Q: A tryptophan sits among phenylalanines on one face of the target, a YqcC-like domain-containing protein from Saccharophagus degradans. The binder is a nanobody, numbered sequentially rather than by an antibody scheme.

Target: MDLRANQLLSLLMDLEMHLRSASLWQAQLPSQAALASTQPFCVDTLEFQQWLQFVFIPRLRVLAETGQPLPLLCNVAPMVSDGDVFTGVNARAEIVHTLEQIDALISN

Starting nanobody: QVQLVESGGALVQPGGSLRLSCAASGFKYPILFLRWYRQAPGKEREWVAGMIALDGGTSYEDSVKGRFTISRDDARNTVYLQMNSLKPEDTAVYYCNVKSLRNYWGQGTQVTVSS

Here is the predicted structure of the unmutated complex.
């Protein structure tokens, strides 16, 4: 757990860096409906990069920083490697590679 | 092809309980959110409960907090909604929703709470 936690935190930093390099990191929060635990999950338009920035990265970071169990399975890289998501985006290959490393780390 | 099939809807008396099931199949891409919605006659569809697939974190609409529980069984690819202390205002068609590459919806299952 501890060894995986440090590796995970490093990979999450790499992912953020690549998302920023690709101009997929935004300064403004999504609508409150998409984020708030007390708001409905009724927003159909949360884009995958927003999910990475506002759900995936922060939730995994908290788990790693607080020593809590990581998810048993993670298989997120196919969302990008399918070829439709982030098509033509700078640093797409780096994003896919980093997500593959995160998937492998969590699922092993 | 993706399929979501709800079941478990019934007529129950106030104070009763029901468990709804949503059998999921055919997903090729990661699931991001698992949700239940409901729609009463003449009303807009409203969100009831949700789960973040990554870590199982749950959230609920205020009027169902403490009465409804969303859960899942990964081995059976099934999402559940346990509904306790049912009230007449819970009468609605309940829909399963799964967000993956897109939003997928089930056909709905009718819950009626009446004396």
């Amino acid at each position: 757990m501890d060894l995986r936690a440090n590796q995970l935190l490093s990979l999450l930093m790499d992912l953020e860096m690549h998302l920023r390099s690709a101009s997929l990191w935004q300064a403004q929060l999504p609508s409150q409906a998409a984020l708030a635990s007390t708001q409905p999950f009724c927003v159909d338009t949360l884009e995958f990069q927003q999910w990475l920035q506002f759900v995936f990265i922060p939730r995994l970071r908290v788990l790693a920083e607080t020593g809590q169990p990581l998810p048993l399975l993670c298989n997120v890289a196919p969302m990008v490697s399918d070829g439709d998501v982030f098509t033509g985006v700078n640093a797409r290959a780096e994003i896919v590679h980093t997500l593959e490393q995160i998937d492998a780390l969590i699922s092993n | 092809q993706v399929q979501l099939v709800e079941s478990g809807g019934a007529l129950v008396q106030p104070g009763g309980s029901l468990r709804l099931s949503c059998a999921a199949s055919g997903f090729k891409y990661p699931i991001l959110f698992l949700r239940w919605y409901r729609q009463a006659p003449g009303k807009e569809r409203e969100w009831v409960a949700g789960m973040i697939a990554l870590d199982g974190g749950t959230s609920y609409e205020d009027s169902v907090k403490g009465r409804f529980t969303i859960s899942r069984d990964d081995a059976r690819n099934t999402v559940y909604l346990q509904m306790n202390s049912l009230k007449p205002e819970d009468t609605a068609v309940y829909y399963c929703n799964v967000k993956s590459l897109r939003n997928y919806w089930g056909q709905g299952t009718q819950v009626t709470v009446s004396s």

How do they meet?

A: All structures and binding effects here are computed predictions, not laboratory measurements. Binder L32 and F33 in CDR1 lie against that tryptophan, target W51. In CDR2, binder I52 and L54 cover neighboring hydrophobic residues, and D55 forms a salt bridge with target R59.

Q: What does Y29->F/L32->I/G50->T do to the nanobody?

A: It is predicted to bind more weakly. In CDR1, F29 extends from target D82 to P78, M79 and G83, while T50 in CDR2 hydrogen-bonds to the target backbone at A36. However, I32 loses target F48 and binder F33 loses target L46, which may outweigh those gains.

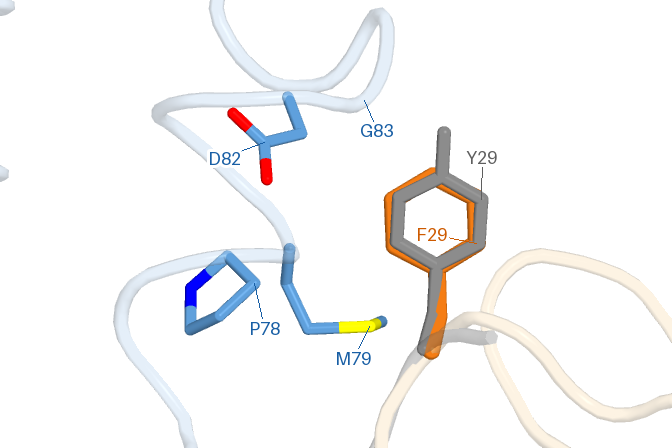
Y29->F near target P78, M79, D82 and G83, with the old side chain gray, the new one orange and the target blue. Each close-up shows one of several predicted models, with close polar atoms joined by dashes; the discussion ignores those that don't recur across predictions.

Q: And L32->K/I52->L/L54->A?

A: The model rates this far less likely to bind and finds no reliable arrangement. Lysine plausibly brings a charge against target F48, W51 and M79, while alanine leaves little to cover target F56, L60 and P71. No substitution can be blamed alone.

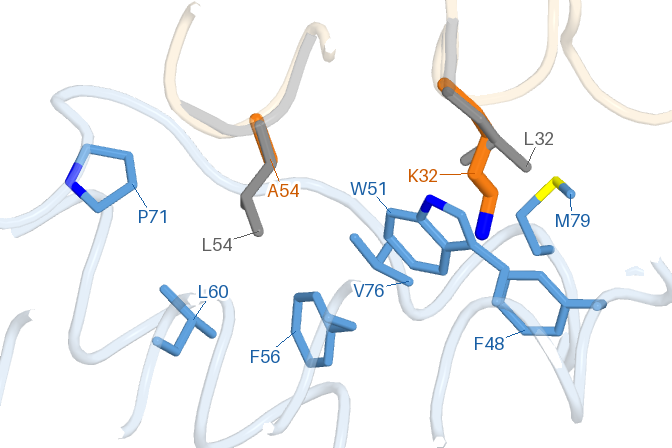
L32->K and L54->A, overlaid on the earlier pose, near target F48, W51, F56, L60 and P71.

Q: How does G57->Q/N103->K fare?

A: The pair is predicted to destabilize the complex. Both sites previously only graze the target. Now Q57 in CDR2 hydrogen-bonds to target R59, and K103 in CDR3 rests on target D44. But binder P30 loses target V76 and I52 loses target V55, perhaps a poor exchange.

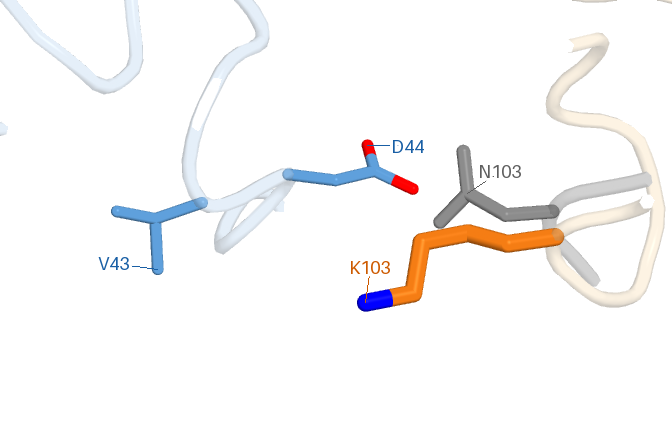
N103->K beside target V43 and D44.

Q: What about D55->N/L101->T?

A: Predicted binding is much weaker, with no dependable pose. Asparagine removes the charge paired with target R59, and threonine shortens the CDR3 side chain lying on target M79. Their effects cannot be separated.

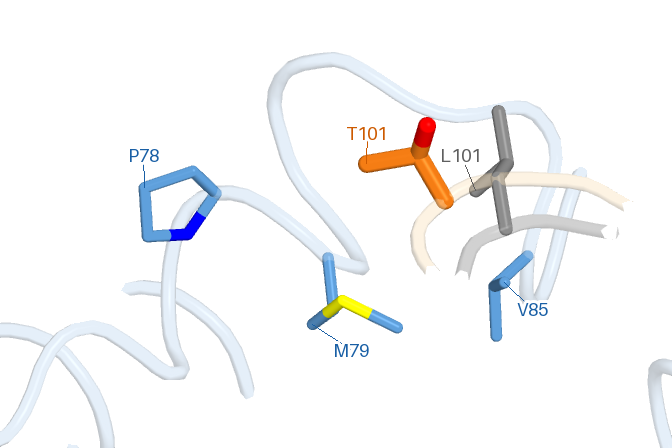
L101->T near target P78, M79 and V85.

Q: What follows from L32->F/R35->K?

A: It is predicted to be damaging. F32 keeps leucine's three target partners, and K35, like the arginine, makes only faint contact. Binder F33 trades target L46 for D44, and P30 leaves target N75 and V76, suggesting that CDR1 sits less well.

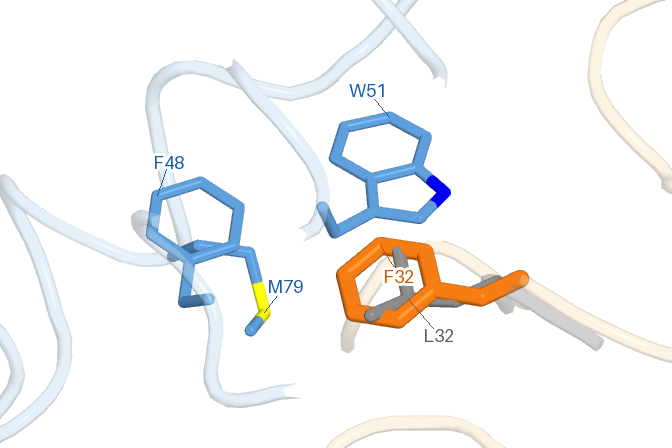
L32->F with target F48, W51 and M79.

Q: And G57->S/L101->M?

A: By the model, this variant is less likely to bind. S57 hydrogen-bonds to target R59, and M101 reaches beyond target M79 to G83 and V85. Binder D55 no longer packs against R59, but the contacts offer no clear explanation.

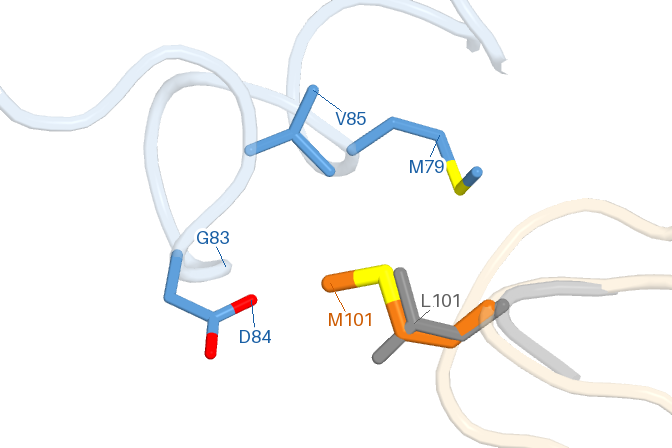
L101->M near target M79, G83, D84 and V85.

Q: How about L54->I/G57->A?

A: Binding is predicted to weaken. I54 keeps target P71 but loses F56 and L60, and binder I52 loses target V55. A57 only brushes target R59, as glycine does. Isoleucine's branching near the backbone may suit this hydrophobic patch poorly.

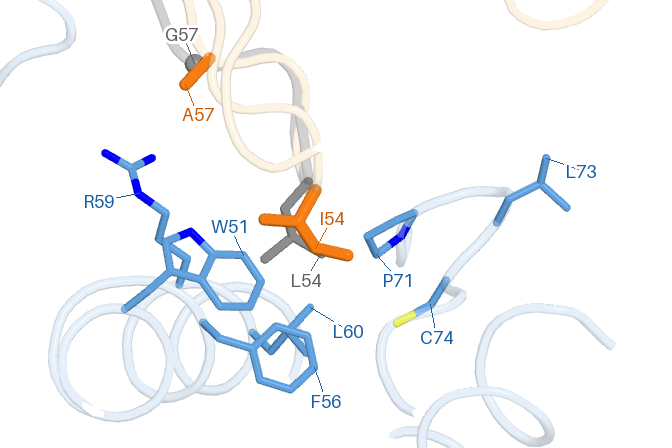
L54->I and G57->A among target F56, R59, L60 and P71.

Q: What does G50->P do alone?

A: It is predicted to be severely damaging, leaving no credible pose. The glycine hardly meets target F41, so lost contact is an unlikely cause. Proline probably distorts the strand leading into CDR2.

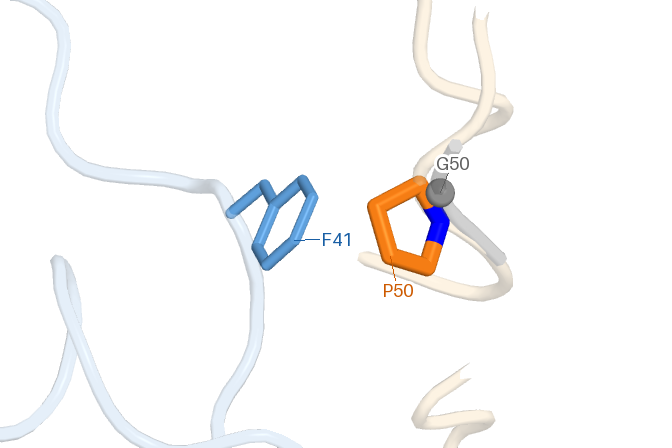
G50->P, overlaid on the earlier pose, beside target F41.

Q: And T58->I/S59->G in CDR2?

A: This is predicted to stabilize the complex and becomes the working design. I58 lightly touches target F41, where threonine has no lasting contact, and binder G59 skims F41 just as serine does. Such small differences do not explain the gain.

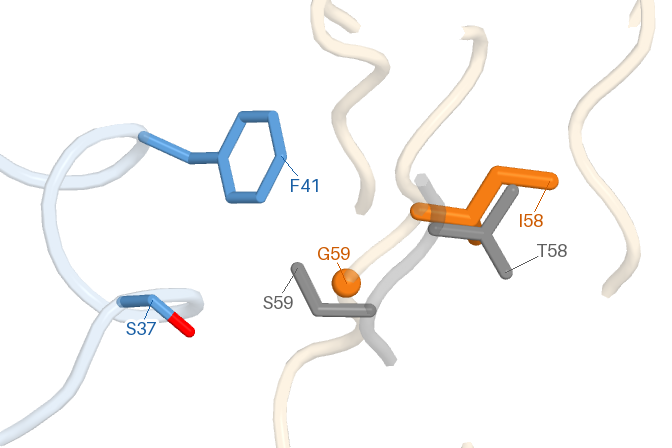
T58->I and S59->G near target S37 and F41.

Q: On that background, what does L32->I/G57->N do?

A: The model makes binding far less likely and settles on no pose. Isoleucine reshapes the contact with target F48, W51 and M79, while asparagine adds bulk near target F41 and R59. The earlier I32 variant retains a pose, so that substitution alone may not explain this.

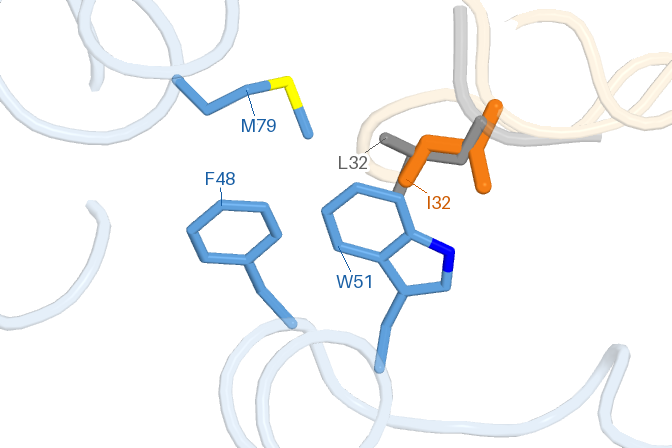
L32->I with target F48, W51 and M79.

Q: What about F33->Y/I58->L?

A: It is predicted to bind more weakly than the working design. Y33 keeps target W51 but loses F41 and L46, and L58 gives up the light touch on F41. The added hydroxyl may be unwelcome in these nonpolar surroundings.

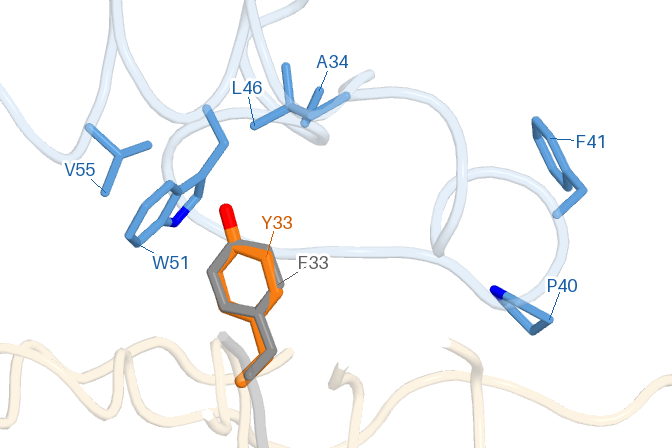
F33->Y among target F41, L46, W51 and V55.

Q: How does G57->F/N103->M come out?

A: The prediction is a less stable complex. F57 settles against target F41 and R59, and M103 against target D44, all previously faint contacts. Yet binder P30 loses target V76 and L32 loses target M79, so added bulk may displace CDR1.

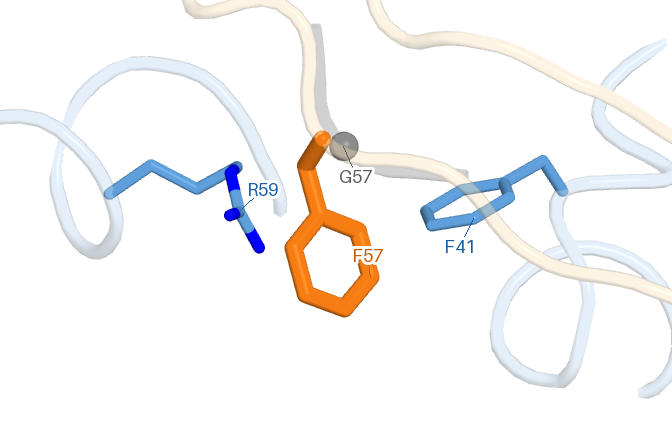
G57->F beside target F41 and R59.

Q: And G57->L/I58->L?

A: This is predicted to be damaging. L57 leans on target R59, and L58 still grazes target F41. Binder F33 also gains target V55, and R35 hydrogen-bonds to the backbone of target V43, so the contacts leave the decline unexplained.

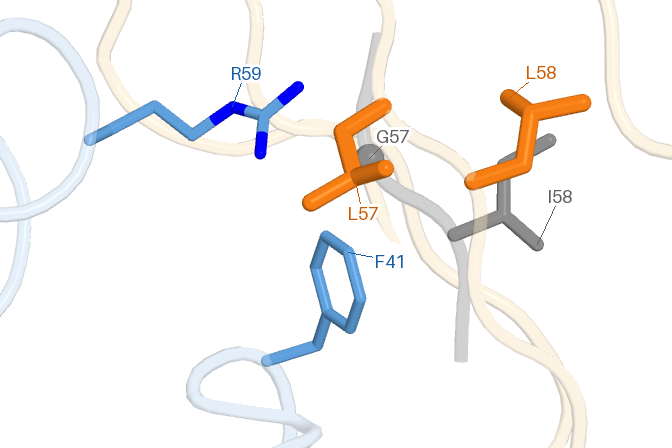
G57->L and I58->L near target F41 and R59.

Q: What happens with P30->V/M51->D?

A: Much weaker binding is predicted, without a trustworthy pose. Binder P30 normally lies along target N75, V76, P78 and M79, and its ring may brace CDR1. Binder M51 scarcely reaches target F41, but a charge there could unsettle CDR2.

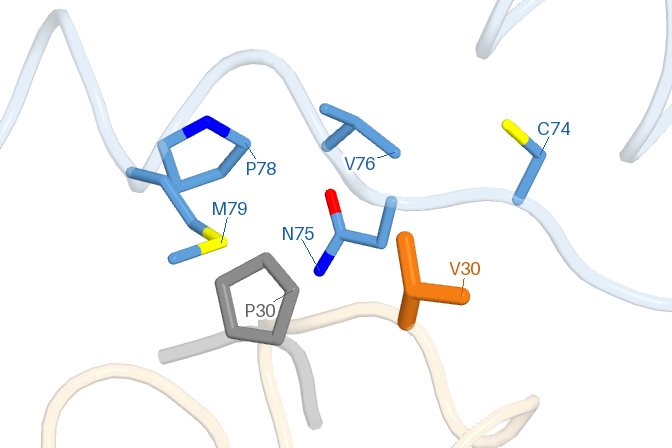
P30->V beside target N75, V76, P78 and M79.

Q: What of L32->H/F33->Y/G57->L?

A: The trio is predicted to destabilize the complex greatly, and no convincing arrangement emerges. Both binder residues flanking target W51 become more polar, which probably suits that hydrophobic surface badly. L57, replacing glycine near target R59, may contribute too.

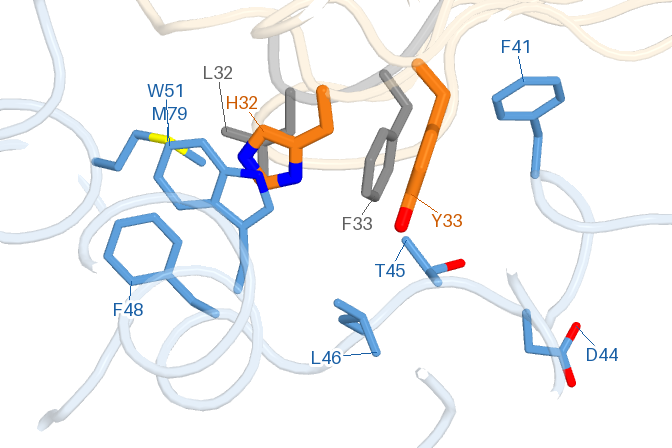
F33->Y and L32->H among target F41, L46, F48, W51 and M79.

Q: And L54->F alone?

A: It is predicted to bind more tightly and is carried into the working design. The ring keeps target F56, L60 and P71 and adds W51 and R59, apparently filling the patch better. Binder R35 and K99 gain hydrogen bonds to the target backbone at V43 and L46 respectively, although D55 stops packing against R59.

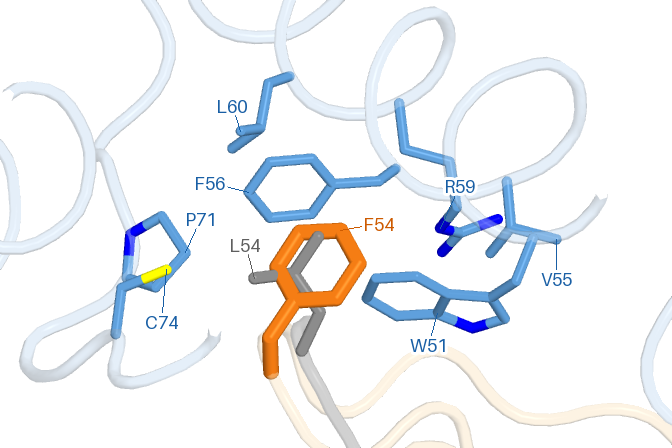
L54->F among target W51, F56, R59, L60 and P71.

Q: What does I52->V/A53->Y/L101->E do from there?

A: The combination is predicted to be advantageous, and all three substitutions stay. V52 retains target F41, V55 and R59, while Y53, like alanine, finds no stable partner. E101 largely withdraws from target M79, and binder F54 loses target R59. These contacts do not account for the improvement.

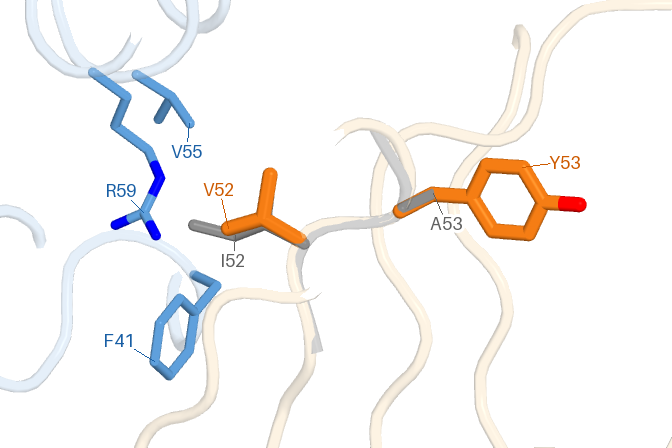
I52->V and A53->Y near target F41, V55 and R59.

Q: Which design is best overall?

A: The one carrying I52->V/A53->Y/L54->F/T58->I/S59->G/L101->E. By the model, it is far more likely to bind than the start, and its interface is confidently predicted.

Final nanobody: QVQLVESGGALVQPGGSLRLSCAASGFKYPILFLRWYRQAPGKEREWVAGMVYFDGGIGYEDSVKGRFTISRDDARNTVYLQMNSLKPEDTAVYYCNVKSERNYWGQGTQVTVSS

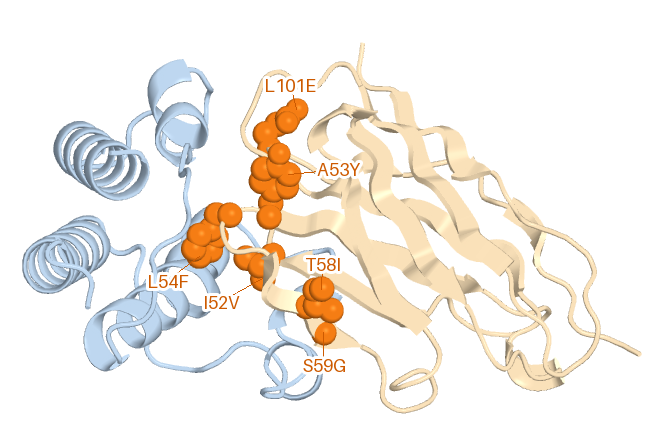
The final complex, with the target pale blue, the binder pale orange and the substituted side chains as orange spheres.

Q: So what does this target want from a binder?

A: The predictions favor well-fitted nonpolar side chains around target W51. Binder L32 covers target F48, W51 and M79, while F33 covers target F41, L46, W51 and V55. Beside them, binder P30 follows the target from N75 to M79. Binder position 52 takes a branched aliphatic residue, and position 54 favors phenylalanine against target W51, F56, L60 and P71, the only gain traced to a single substitution.

Around this core, the best design keeps binder D55 paired with target R59, while binder R35, K99 and N103 hydrogen-bond to the target backbone between F41 and L46. Binder Y29, Y37 and W47 add packing at the edges. Position 101 need not be hydrophobic.

The predictions disfavor proline at binder position 50. Every variant replacing binder L32, F33 or G57 also fares worse, as do those with alanine or isoleucine at 54, though always alongside other substitutions. Above all, they caution against adding peripheral contacts at the expense of the hydrophobic core.